Side-chain swaps in a minibinder against a bacterial octanoyltransferase

The binder covered a patch of a bacterial octanoyltransferase where loops, strands and helices meet. Lysines and an arginine gave this surface positive charge, leucines, valines and a tryptophan offered nonpolar footholds, and the loops exposed backbone for hydrogen bonding.

Target sequence: MVEIEIIDWGRTRYAEAFEEQKARVARRKAGDCGDALIFTEHDPVYTMGLRKGADQHLIWDEATLAEHGVEVFKSNRGGDITYHGPGQIVGYPILSLHARKDLHAYLRDLEEVVIRTLTGFGLESARREGKTGIWLETRKICAIGVAVKSWITYHGFALNVAPDLNHFNGIVPCGITDGTVTSMANELGYSIGMADVKAALAVEFRKVFANTATDNE

Starting binder sequence: MNEFLDEAEKEAERLLKKYTDYEELKKAMAEMRKRLRKKYPKDVKAGDQVVLGIIQDYLDEFKER

A model of the two together, with the target as the first chain:
Amino acid sequence: MVEIEIIDWGRTRYAEAFEEQKARVARRKAGDCGDALIFTEHDPVYTMGLRKGADQHLIWDEATLAEHGVEVFKSNRGGDITYHGPGQIVGYPILSLHARKDLHAYLRDLEEVVIRTLTGFGLESARREGKTGIWLETRKICAIGVAVKSWITYHGFALNVAPDLNHFNGIVPCGITDGTVTSMANELGYSIGMADVKAALAVEFRKVFANTATDNE
Amino acid sequence: MNEFLDEAEKEAERLLKKYTDYEELKKAMAEMRKRLRKKYPKDVKAGDQVVLGIIQDYLDEFKER
């Protein structure tokens, strides 16, 4: 039985991780590796998607970006601007959906993984109607954005464990004009270890993505 | 949704193989997206950005060859 591989890249630059994701998508398509969940933290970066006007959502000028040590990367996929940096767990599931080509089910499963993980830390979170990601009321704690190529997934989720939330002041992310951002540390009022959160994410990921095997066989 | 994304993937791959000029490929991708949006109107809200991503991946592949 082939289990989902849990991989931790540690701290990476976004551009290099993006290329490694694409390489792994190709290997998965070729059958040269199995399904994986990859964790990383990125050096501080704003990533802009190809959505018209995404660059208009970047607030900080070049001098302010340099002061805060935040790079800007233009992504070659659709979407708007977002932030990644230390203290944010980025999870990249590289999975084949060929057994069931259902992107909606995949998205619901990712949301469920994050919600269950947060519940385990005493945080009651939910989806928010008409918005992406996972929220505590109107405070966004996790960004979720996915892509597929040849029905192999890439990109994924970004969970705010304890990032520098001031870095979100440099952008106006899509869908957050009537809310704010938060983190697990901010909501709990105490420090929480990145390793503990990754372990919980991995447990819930395996539970959620393994549950389809309980039907008659 | 799966039919919208599946057809977009297949069409984008076919178009990549057919064209040798980047601007003509870009036009063909845009026309393909327009056609698929009309064919799958219920899937546009959730799926169109994914289709844009598929198209951009194939356009970048063209530039790299």

The 65-residue minibinder met the target mainly through two helices. Its first helix lay along target K101, L103, S150 and W151, while its third ran past target R51, N76, K149 and Y154. Every structure and outcome here came from computation, with nothing measured in an assay. Each trial made one swap in the best design so far and was judged against it.

After the first swap, E9D in the first helix, the binder was predicted to hold the target far more tightly than the starting design did. The glutamate had rested against target K149 and S150, hydrogen bonding to the serine and its backbone. The shorter aspartate kept only the backbone bond, but the binder's third helix gained contacts: I54 met target V148, D57 formed a salt bridge with target K149, and Y58 hydrogen bonded to target S150. Shortening the side chain may have let that helix settle more snugly. E9D was carried forward.

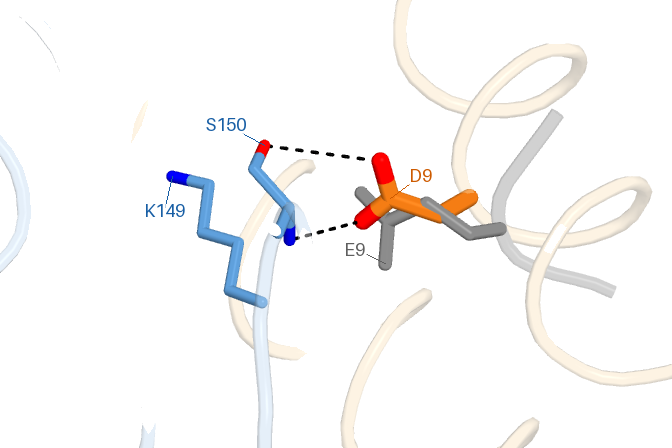
E9D is shown beside target K149 and S150, with the old side chain gray, the new one orange and target residues blue. In every panel, a dashed line is a polar contact in that particular model; the text counts only contacts that most of the models share.

With D57I, in the third helix, the predicted affinity fell sharply. Isoleucine still touched target K149, but could make neither the aspartate's salt bridge to it nor its hydrogen bond to target Y154. Binder N2, Q49 and I54 also lost contacts. Either the missing polar bonds or the bulkier, branched shape could have been responsible, and this trial could not separate them.

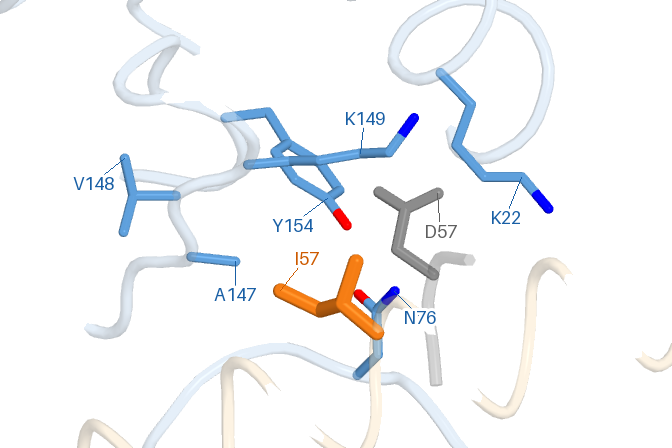
D57I is shown with target K22, N76, V148, K149 and Y154.

For the D9Y variant, binding was expected to be far weaker than for the best design so far. Aspartate had hydrogen bonded to the backbone of target S150, whereas with tyrosine the binder could not be placed reliably on the target. There were thus no new contacts to interpret, though a large ring plausibly did not fit beside this loop.

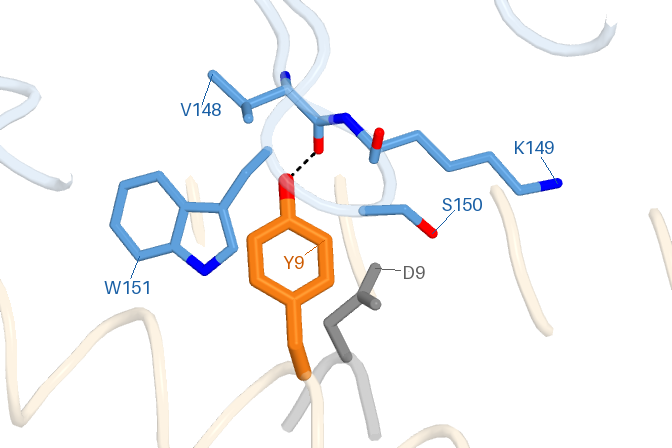
D9Y is shown with target V148, K149, S150 and W151.

The D9N variant was predicted to show much weaker binding than the best design so far. Asparagine, close to aspartate in size but neutral, kept the bond to the target S150 backbone. Elsewhere, binder I54 left target V148, and binder D60 lost its salt bridge to target K22. Taken together, the variants suggested that position 9 needed both shortness and negative charge, perhaps because target K149 lay nearby. D9 stayed.

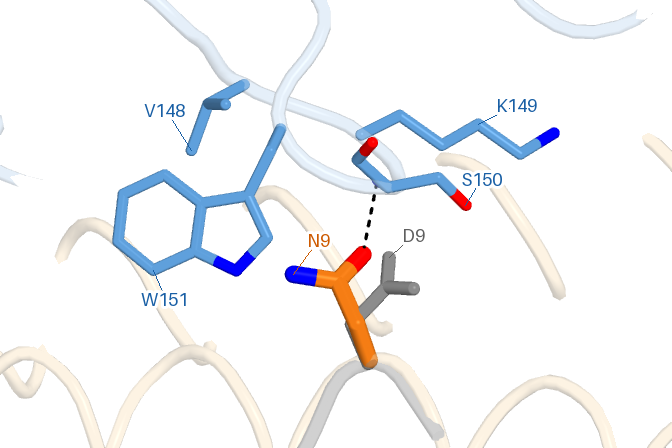
D9N is shown with target V148, K149, S150 and W151.

Carrying E64V, near the end of the third helix, the binder was modelled to bind like the best design so far. The glutamate had formed a salt bridge with target K22 while sitting close to the negative charge of target E19. Valine made no lasting contact, so the lost attraction and lost repulsion may have cancelled. The swap was not kept.

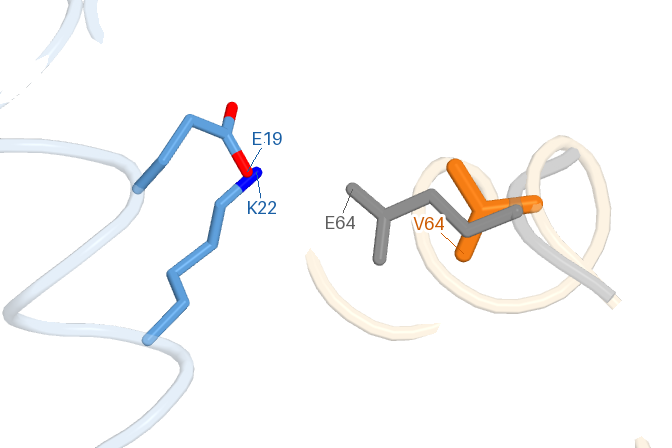
E64V is shown with target E19 and K22.

The D57W variant looked, in the prediction, like a worse binder than the best design so far. Tryptophan gave up the aspartate's polar bonds and spread across target K22, V25, K149 and Y154, while binder D9 and Y58 picked up bonds to target K149. However, binder N2, L5 and E13 lost contacts with target K101, L103 and K29, respectively. Accommodating the ring seemed to cost the first helix part of its grip.

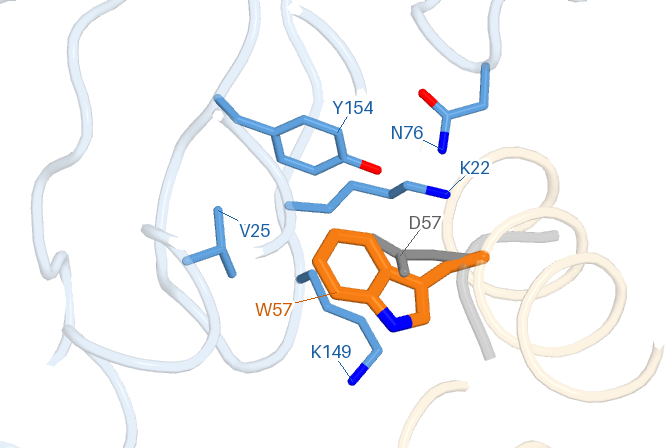
D57W is shown with target K22, V25, N76, K149 and Y154.

After E64D, the binder was predicted to hold on about as tightly as the best design so far. The shorter acid lost the salt bridge to target K22 yet remained near target E19. Since the bridge could go without clear cost even when the repulsion stayed, the simpler reading of both swaps was that position 64 contributed little. E64 was retained.

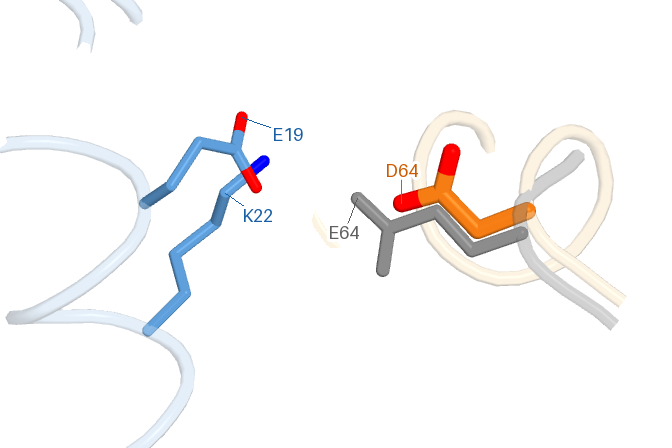
E64D is shown with target E19 and K22.

With V50F, in the third helix, the computed affinity rose. Valine had touched target L103, and phenylalanine reached target V146 as well. Binder M1 also came against target L103 and binder N2 hydrogen bonded to that leucine's backbone, although binder I54 lost touch with target V148. The larger side chain probably buried more of this nonpolar patch. V50F joined E9D in the best design so far.

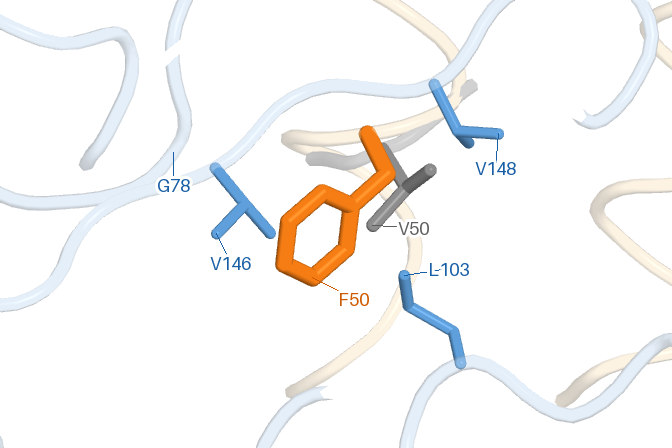
V50F is shown with target G78, L103, V146 and V148.

For the F50I variant, expected binding was on par with that of the best design so far. Isoleucine kept the contact with target L103 but fell short of V146. Binder M1 lost target L103, while binder Q49 and I54 gained target R51 and V148, respectively. An aromatic ring was apparently dispensable, and a nonpolar side chain larger than valine may have been enough. F50 stayed.

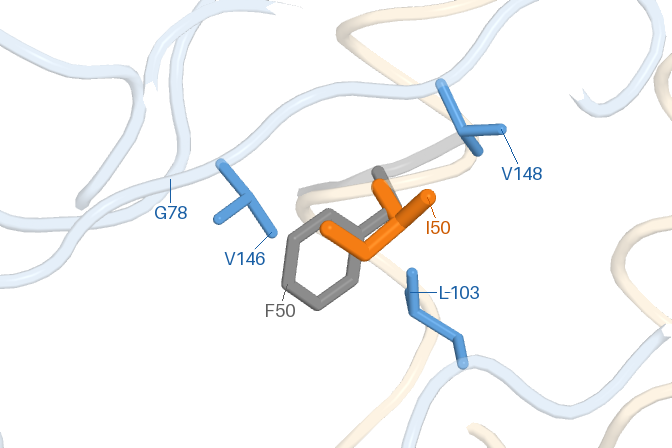
F50I is shown with target G78, L103, V146 and V148.

The Q49E variant was predicted to show binding level with the best design so far. Like glutamine, glutamate at this third-helix position lay against target G78 and hydrogen bonded to the backbone of target G79. It traded contact with target L50 for a salt bridge to target R51. Surface salt bridges often barely repay the cost of taking charges away from water, which may have applied here. The swap was not kept.

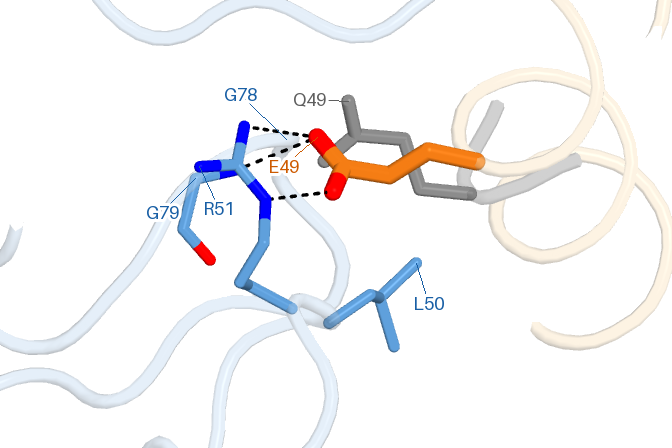
Q49E is shown with target L50, R51, G78 and G79.

Carrying N2E, at the start of the first helix, the binder was computed to bind worse than the best design so far. Asparagine had hydrogen bonded to target D102 and to the backbone of target K101 and L103. Glutamate merely leaned on target K101 and W151, and binder M1 slipped off target L103. The lost bonds were one possible cause, and a longer, negative side chain near target D102 was another.

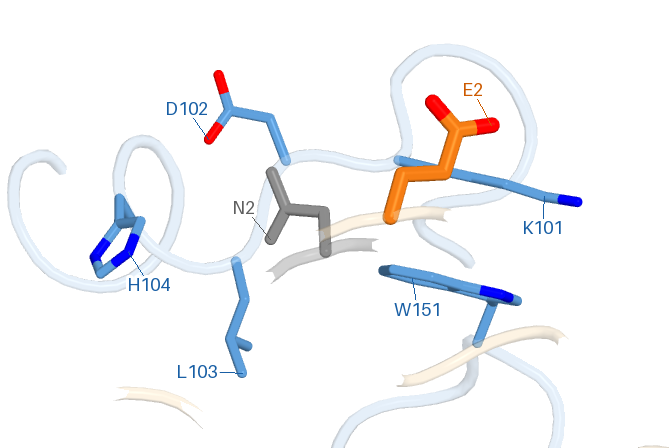
N2E is shown with target K101, D102, L103, H104 and W151.

The D6V variant looked like a far worse binder in the prediction than the best design so far. From the first helix, aspartate had formed a salt bridge with target K101 and a hydrogen bond with target W151. Valine touched both but could bond with neither, and the salt bridge from binder D60 to target K22 also disappeared. Nonpolar contact seemed a poor substitute where the target offered a positive charge beside a hydrogen bond donor.

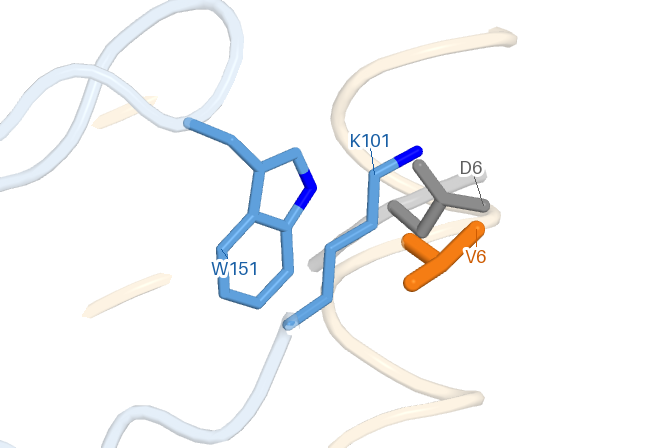
D6V is shown with target K101 and W151.

After G53Y, in the third helix, the binder was predicted to hold the target far more loosely than the best design so far. Glycine had only grazed target L50, N76 and Y154. Tyrosine pressed against target R77 and G78, while binder Q49 lost its bond to the target G79 backbone, and binder M1 and D60 lost contacts too. The absence of a side chain had probably allowed the helix to lie close to this loop.

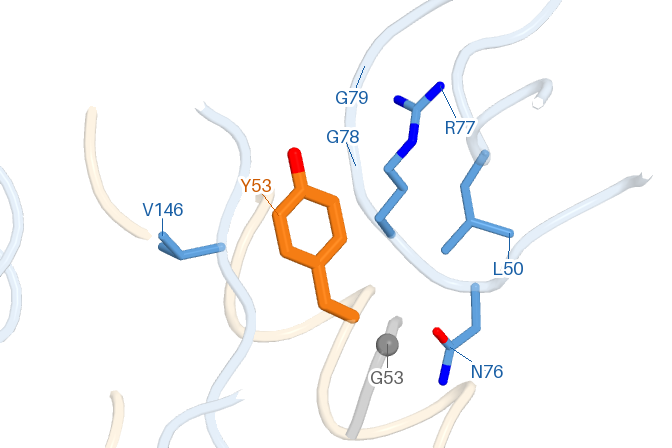
G53Y is shown with target L50, N76, R77, G78 and G79.

With D57A, the predicted affinity rose. Alanine stayed against target K149 without the salt bridge or the hydrogen bond to target Y154. Binder I54 regained target V148, though binder N2 lost touch with target W151. The aspartate's bonds were evidently dispensable, so isoleucine and tryptophan had more likely suffered from their branching or bulk. Alanine is small, favors helices and carries no charge to bury, any of which could have helped. D57A was carried forward.

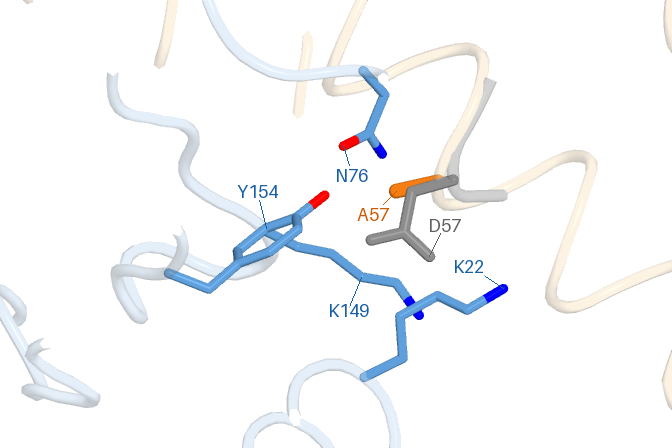
D57A is shown with target K22, N76, K149 and Y154.

For the N2G variant, binding was expected to be on par with that of the best design so far. Glycine gave up the asparagine's hydrogen bonds to target K101, D102 and L103, and only brushed target K101 and W151. Those bonds therefore seemed to add little overall, which pointed to charge or length as the trouble with N2E. The swap was not kept.

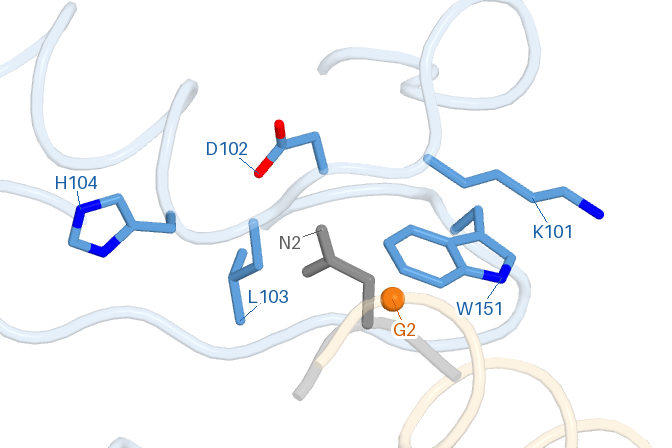
N2G is shown with target K101, D102, L103, H104 and W151.

The best design overall carried E9D, V50F and D57A, and was predicted to bind far better than the start, with a confidently modelled interface.

Final binder sequence: MNEFLDEADKEAERLLKKYTDYEELKKAMAEMRKRLRKKYPKDVKAGDQFVLGIIQAYLDEFKER

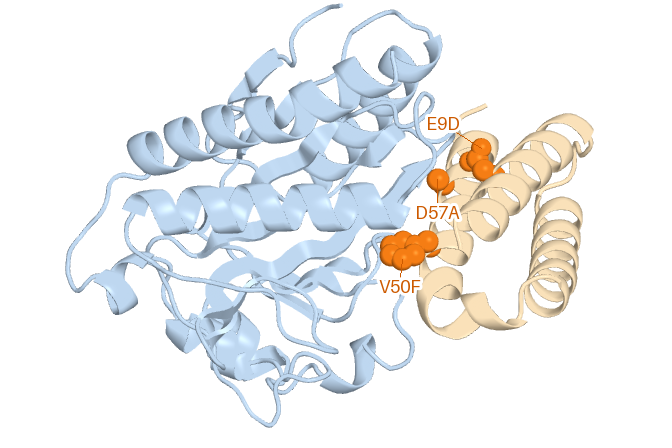
The final complex is shown with the target pale blue, the binder pale orange and the side chains changed by E9D, V50F and D57A as orange spheres.

On the binder's first helix, the predictions favored short acids: D6 facing target K101 and W151, and D9 at the backbone of target S150. On the third helix, they favored phenylalanine or isoleucine at position 50 against target L103, glycine at 53, and alanine at 57 beside target K149. Binder L5, I54, Y58, D60 and E61 also lined the final interface but were never varied, while positions 49 and 64 tolerated the swaps tried. The predictions argued against a longer or neutral residue at 9, valine at 6, glutamate at 2, and bulk at 53 or 57.